# A minibinder against UPF0125 protein CK424_03755

The binder covered an exposed strand of UPF0125 protein CK424_03755, from Legionellaceae, together with the loops around it. This surface mixed open backbone groups with aromatic, aliphatic and charged side chains. All structures and binding effects described here were predicted by computation and are not experimental findings.

Target sequence (possibly a single domain): MQKNTSELFCDLVYVPAGASPLVYSIPWSPQTTVADILNTSKIQQTHPETDTLAVGIFGRCVQRDTPVKPGDRIELYRPLLIDPKEKRRQIAKHK

Starting 82-residue binder: MKKLKKAIKLAKKVKKLLKKKYPGRKVTVNVRKEDVDLDEMIFNLNLMAEEVEKGEFDPEKLIAEAIYNKEGKPLIFVSIIQ

Predicted starting complex, target first:
Amino acid sequence: MQKNTSELFCDLVYVPAGASPLVYSIPWSPQTTVADILNTSKIQQTHPETDTLAVGIFGRCVQRDTPVKPGDRIELYRPLLIDPKEKRRQIAKHK
Amino acid sequence: MKKLKKAIKLAKKVKKLLKKKYPGRKVTVNVRKEDVDLDEMIFNLNLMAEEVEKGEFDPEKLIAEAIYNKEGKPLIFVSIIQ
Repeated sequence: MQKNTSELFCDLVYVPAGASPLVYSIPWSPQTTVADILNTSKIQQTHPETDTLAVGIFGRCVQRDTPVKPGDRIELYRPLLIDPKEKRRQIAKHK
Repeated sequence: MKKLKKAIKLAKKVKKLLKKKYPGRKVTVNVRKEDVDLDEMIFNLNLMAEEVEKGEFDPEKLIAEAIYNKEGKPLIFVSIIQ
């Protein structure tokens, strides 16, 4: 029985350095991969640094050819700085 | 003794610390299990645990971050949603 397949989506999340999170809602269809989500979002055009970042689904690292399911949240992993003193100072400045 | 087991236990410790700071949020902390310098992994996990215990994280931010080594390979993956 056919039901509402035109309303299925995946989320894509990326938090650029020093910026607010980017959240995209991308239409899903059968055989959609992580690469398809990235291409549809055009995030690599606006944030070319994402070309080399790891991708994951709910914290699990995956490959760009990995198939996705409706409701999956694809994550591009921004590099975390190793200096916790500077990270704490940056967080305090945003209060 | 196995450095990988130590790294996994430290990742679970970081996850528990994060869940305390972000109650009701979905938190994951995963580690790369192959082709990794485990001393570097453990060092970074200990730094993360220290930062979480001492830091004042913004509870309204979404987190999708990883620690990459000098070769650009991801070691540790952190996700905090909602």

Binder strand 2 paired with the target around its Arg78 and Leu80, while strands 1 and 3 and helix 2 made flanking contacts. All edits were to the binder, and each design was built from and compared with the baseline, the best design up to that point.

## Strand 2 and its surroundings

For Leu62Ala, the predicted binding verdict was neutral. Leu62, in the loop before strand 2, had rested on target Pro21 and Arg73. Alanine kept no lasting contact, although binder Lys61 now lay against target Arg78. The leucine appeared dispensable.

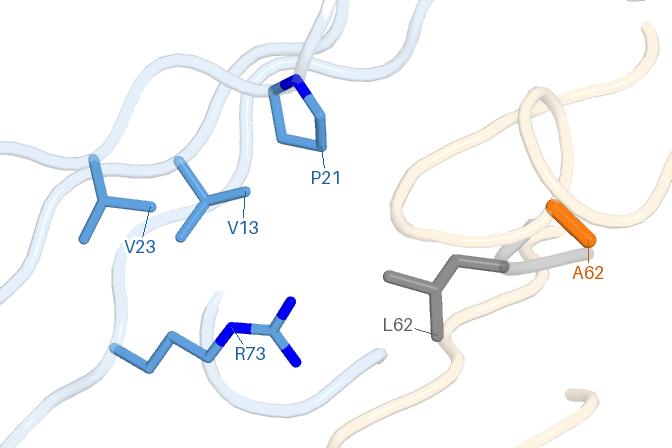
Leu62Ala near target Val13, Pro21 and Arg73, with the old side chain gray, the new one orange and target residues blue. The close-ups each come from a single predicted structure, whose polar contacts are dashed; some don't hold up in repeat predictions, and the text doesn't count them.

Glu51Arg/Ala66Asn was evaluated for binding, and the computed call was strongly unfavorable. No reliable complex emerged. Glu51 in helix 2 had made no stable contact, whereas Ala66 in strand 2 had lain against target Tyr77 and formed backbone hydrogen bonds with Arg78 and Leu80. Asparagine may have crowded that pairing, but the charge reversal could also have contributed.

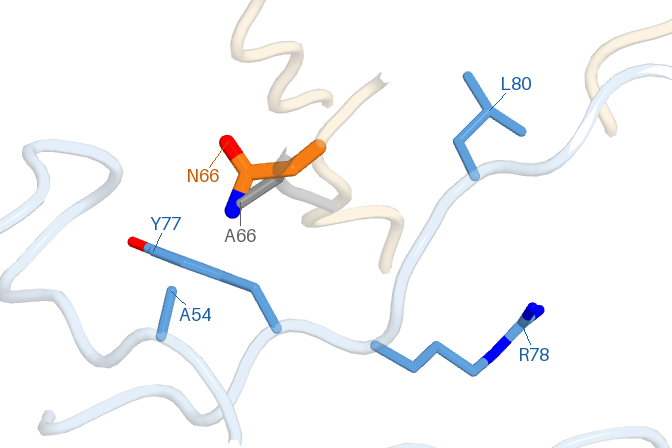
Ala66Asn with target Tyr77, Arg78 and Leu80.

Following Asn30Ser/Glu51Asp, the target was predicted to be bound worse than by the baseline. Serine preserved the strand 1 hydrogen bond from Asn30 to the backbone of target Gly59, which binder Thr28 now also touched. Position 51 had no persistent partner before or after. The contacts did not explain the decline.

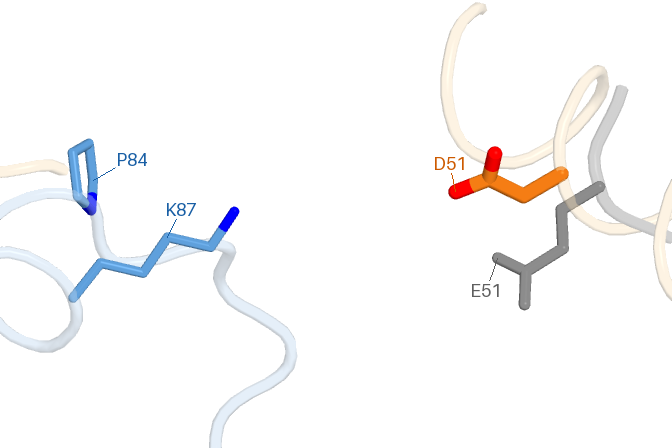
Glu51Asp with target Pro84 and Lys87.

The Leu62Ala/Glu65Gln design was expected to be about as able to bind as the baseline. Ala62 only grazed the target. In strand 2, Gln65 lay along target Arg78 and Leu80 as glutamate had, but lost the salt bridge to Arg78. Since Leu62Ala alone had been neutral, that charge pair seemed to add little.

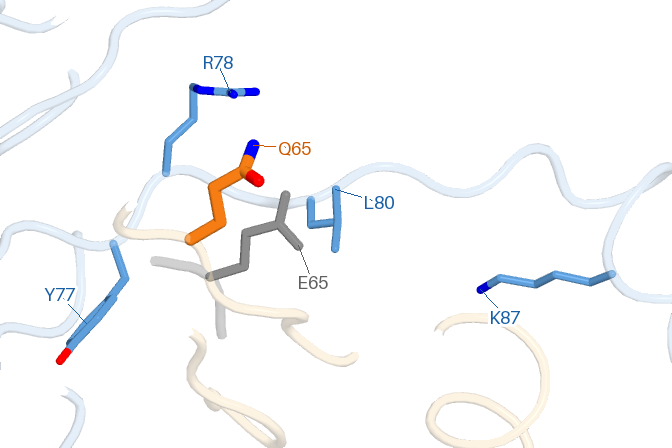
Glu65Gln with target Arg78 and Leu80.

The predicted affinity of Gln82Met came out roughly even with the baseline. Neither side chain at the binder's C-terminus engaged the target, so the added hydrophobicity had no evident partner.

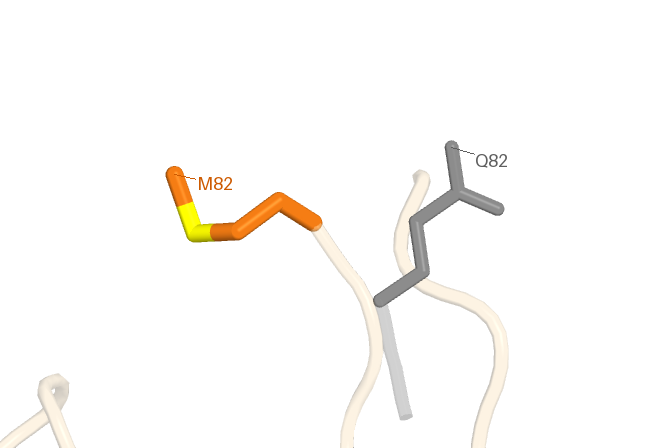
Gln82Met, with no target residue close enough to draw.

For Glu65Leu/Ala66Tyr, the modelled verdict was heavily unfavorable. The binder could not be placed with confidence. Leucine removed the charge facing target Arg78, a loss already tolerated with glutamine, while tyrosine put a large ring where a methyl group had met target Tyr77. Crowding at position 66 was the likelier cause, though it was not tested alone.

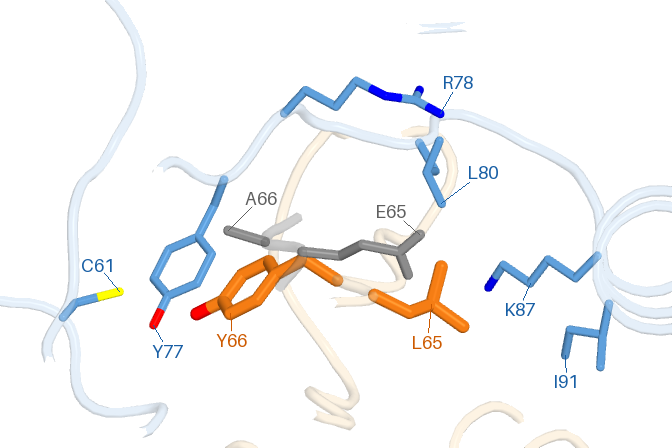
Glu65Leu/Ala66Tyr with target Tyr77, Arg78 and Leu80.

Lys26Tyr/Asp58Met/Leu62Ala/Val78Ala was assessed next, and the predicted call was unfavorable. Its binding mode was uncertain. Besides the previously neutral Leu62Ala, it replaced Lys26 in strand 1 and the loop residue Asp58, neither in regular contact, and Val78 in strand 3, which had only brushed target Tyr77. These sparse contacts offered no clear explanation.

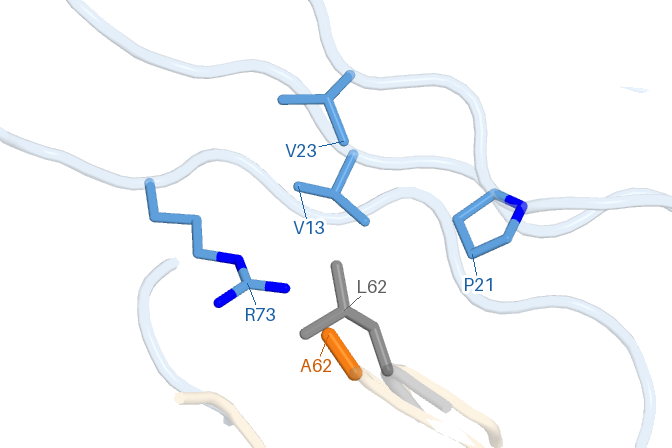
Leu62Ala laid onto the earlier design's pose, with target Pro21 and Arg73.

## Around target Leu80

After Ile67Gln, the target was expected to be bound less well than by the baseline. Both side chains at this strand 2 position touched target Leu80. A polar amide was probably a poorer partner for leucine, and isoleucine's branched shape also suits a strand.

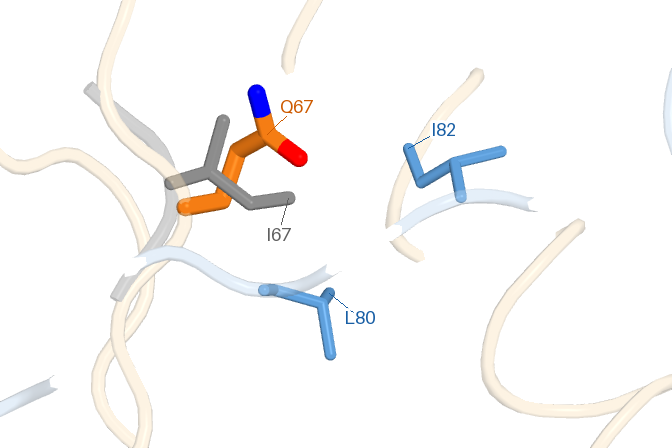
Ile67Gln with target Leu80 and Ile82.

Met48Leu was predicted to leave the binder better able to bind, and it became the baseline. This helix 2 residue leaned on target Leu80 before and after. With the partner unchanged, the gain may have come from leucine's more compact, less flexible side chain fitting better between helix and target.

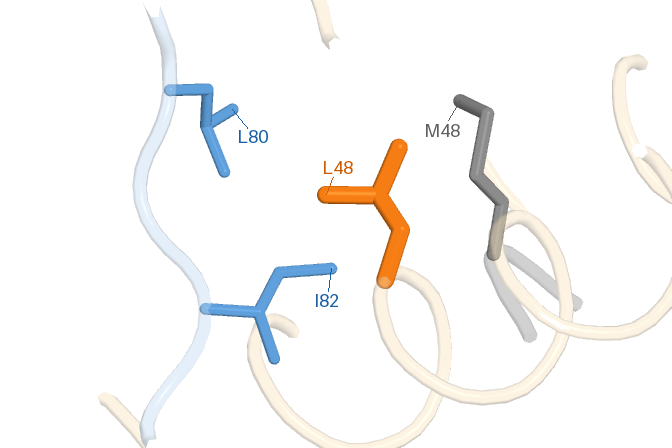
Met48Leu with target Leu80 and Ile82.

The computed affinity of Ile8Lys/Glu60Leu/Ile67Ser/Tyr68Leu came out far behind the baseline. No dependable pose was found. Ile8 in helix 1 and the loop residue Glu60 had not engaged the target. Ile67, however, had covered target Leu80 and Ile82, and its strand neighbour Tyr68 had rested on target Ala54 and Pro79 while hydrogen bonding to the backbone of Ala54 and Tyr77. Serine offered little nonpolar surface and leucine had no hydroxyl, which plausibly mattered, although a lysine in helix 1 might also have disturbed the fold.

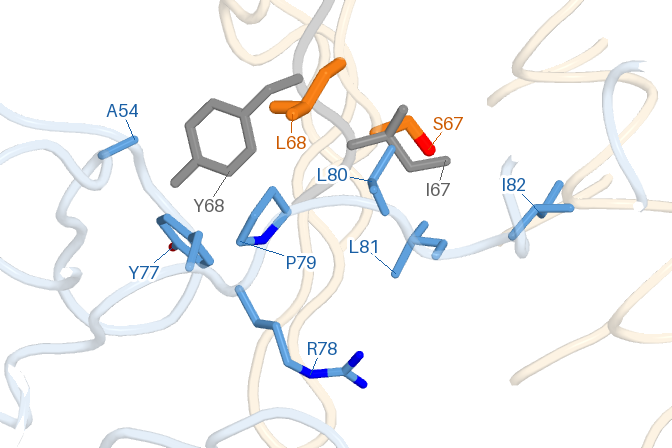
Ile67Ser/Tyr68Leu with target Ala54, Tyr77, Pro79, Leu80 and Ile82.

## The flanking strands, loops and helices

For Lys26Glu/Pro59Ser, the predicted verdict was favorable, and both edits were carried forward. Lys26 had merely skimmed target Phe58, whereas Glu26 formed a salt bridge with target Arg73. Loop position 59 stayed out of contact. Binder Leu48 lost its contact with Leu80, and Ser79 its hydrogen bond to target Glu75. Placing a negative charge beside the arginine was the most visible advantage, but the edits were not separated.

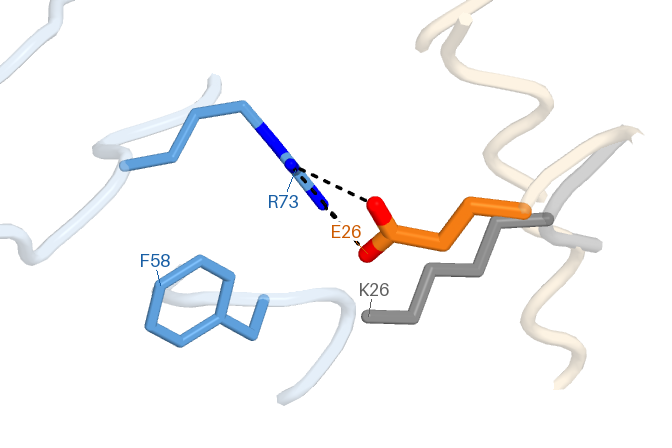
Lys26Glu with target Phe58 and Arg73.

Thr28Met/Leu62Phe was evaluated, and the modelled call on binding was unfavorable. Thr28 in strand 1 had sat against target Gly59, but methionine only grazed Phe58 and Gly59. Leu62 had touched target Val13 and Pro21, while phenylalanine held no contact. As alanine had been tolerated at 62, the loss of that contact alone was an unlikely cause. Either larger side chain may have fitted poorly.

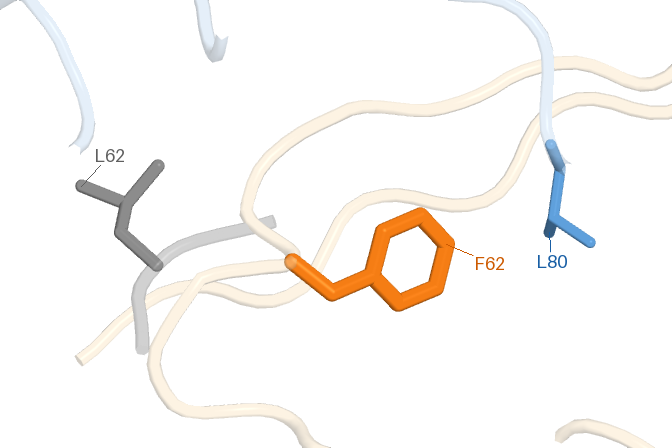
Leu62Phe with target Leu80, the old binder laid onto the new pose.

Following Lys15Glu/Arg32Gln/Phe43Arg/Glu65Ala, the target was predicted to be bound better, and this design became the baseline. Positions 15, in helix 1, and 32, in a loop, remained away from the target. Arg43 in helix 2 reached target Gln90, where phenylalanine had had no partner. Ala65 still touched target Arg78 and Leu80 without the salt bridge, and binder Ser79 regained its bond to Glu75. No single edit could be credited, but the charge at 65 again seemed unnecessary.

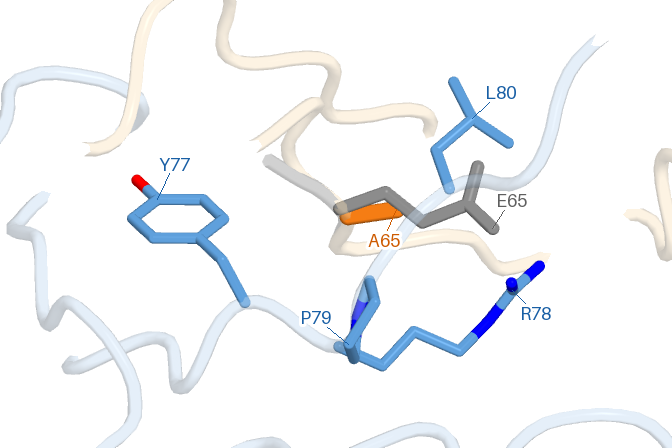
Glu65Ala with target Arg78 and Leu80.

Leu62Gln/Ile81Leu was expected to improve the binder's hold on the target, and both edits were kept. Gln62 lay on target Pro21 as leucine had. In strand 3, Leu81 retained isoleucine's contact with target Arg73 and extended it to Glu75, while the Ser79 hydrogen bond disappeared again. Leucine may have better matched the aliphatic stems of those charged residues, or glutamine may have suited the loop.

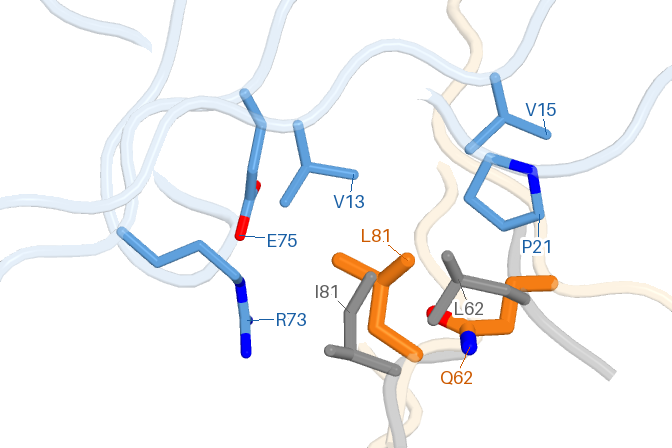
Leu62Gln/Ile81Leu with target Pro21, Arg73 and Glu75.

The predicted affinity of Lys54Arg/Lys61Glu came out about level, so the baseline stood. Position 54 in helix 2 made no contact either way. Glu61 lost the lysine's hydrogen bond to the backbone of target Gly18, while binder Asp58 gained a salt bridge with target Arg78. These changes may have offset each other.

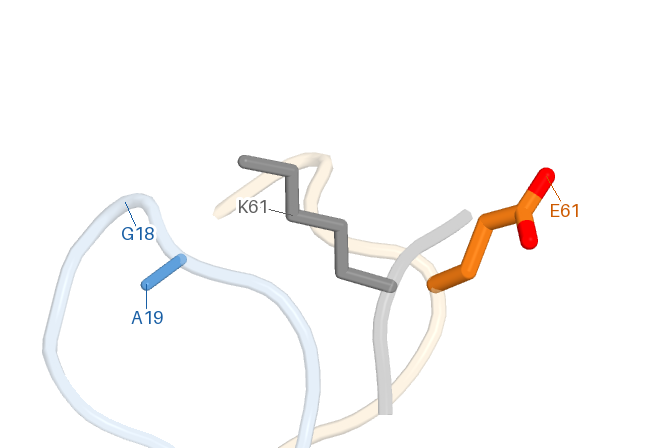
Lys61Glu with target Gly18 and Ala19.

## Around target Tyr77

For Asn44Val/Glu51Ala/Ala64Ser/Ala66Tyr, the computed binding verdict was strongly unfavorable. The model gave no trustworthy pose. In helix 2, Asn44 had only brushed target Ile82, but Glu51 by now rested on it and formed a salt bridge with target Lys87, which alanine could not do. Ala64 and Ala66 had both met target Tyr77 within the strand pairing. Added polarity and bulk there were plausible causes, consistent with the earlier designs that enlarged position 66.

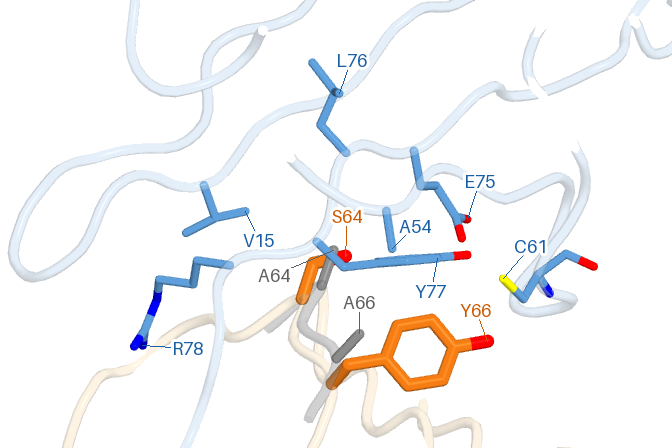
Ala64Ser/Ala66Tyr with target Tyr77 and Arg78.

Arg43Phe/Glu60Asp/Ala65Pro/Phe77Trp was evaluated, and the predicted call was sharply unfavorable. Its placement on the target was unresolved. In the baseline, Arg43 had touched target Ile91, Glu60 had been free, Ala65 had met Arg78 and Leu80, and Phe77 in strand 3 had lain on target Cys61 and Tyr77. Proline lacks a backbone NH and could have distorted strand 2, while tryptophan may have been too large. Neither was isolated.

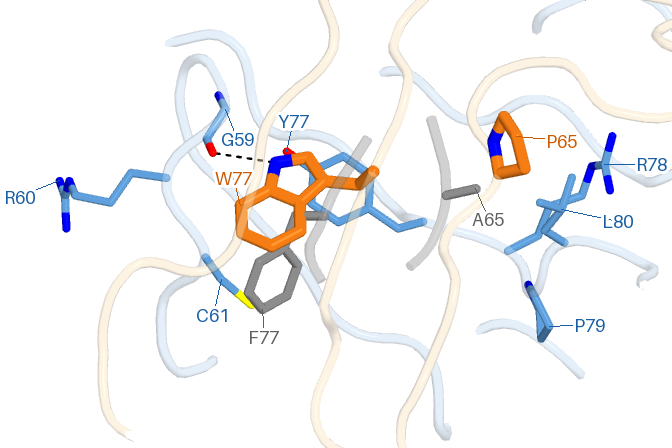
Ala65Pro/Phe77Trp with target Cys61, Tyr77, Arg78 and Leu80.

## The interface as a whole

The best design carried Lys15Glu/Lys26Glu/Arg32Gln/Phe43Arg/Met48Leu/Pro59Ser/Leu62Gln/Glu65Ala/Ile81Leu. It was predicted to bind far better than the starting binder, with a confidently modelled interface.

Final sequence: MKKLKKAIKLAKKVEKLLKKKYPGREVTVNVQKEDVDLDEMIRNLNLLAEEVEKGEFDSEKQIAAAIYNKEGKPLIFVSILQ

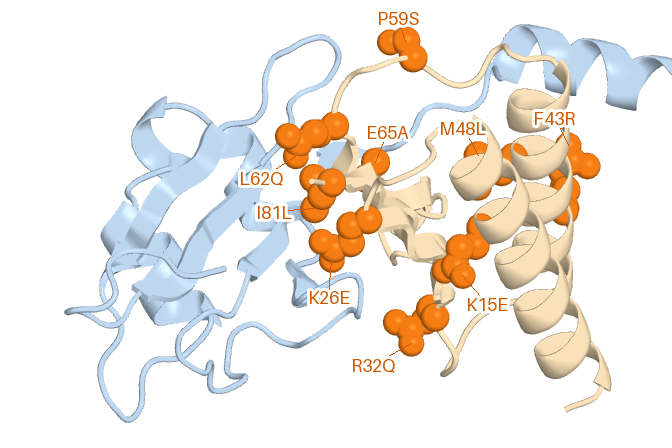
The final complex, with the target pale blue, the binder pale orange and side chains that differ from the start as orange spheres.

The predictions favored an intact strand pairing with target Arg78 and Leu80, with small alanines at binder positions 64 and 66 facing target Tyr77. Position 65 needed no charge. Around this core, the favored designs kept hydrophobic Ile67 and Leu47 against the target's Leu80 and Ile82 patch, with leucine preferred to methionine at 48. They also kept Tyr68 hydrogen bonded beside target Ala54, Phe77 on target Cys61 and Tyr77, and Asn30 bonded to target Gly59.

At the edges, the best design placed Glu26 and Leu81 by target Arg73, Glu51 by target Lys87 and Arg43 by target Ile91, while position 62 accepted small or polar residues. The predictions argued most directly against a polar residue at 67. On the weaker evidence of combined edits, they also discouraged enlarging 66, putting proline in strand 2, and replacing Tyr68 or Phe77.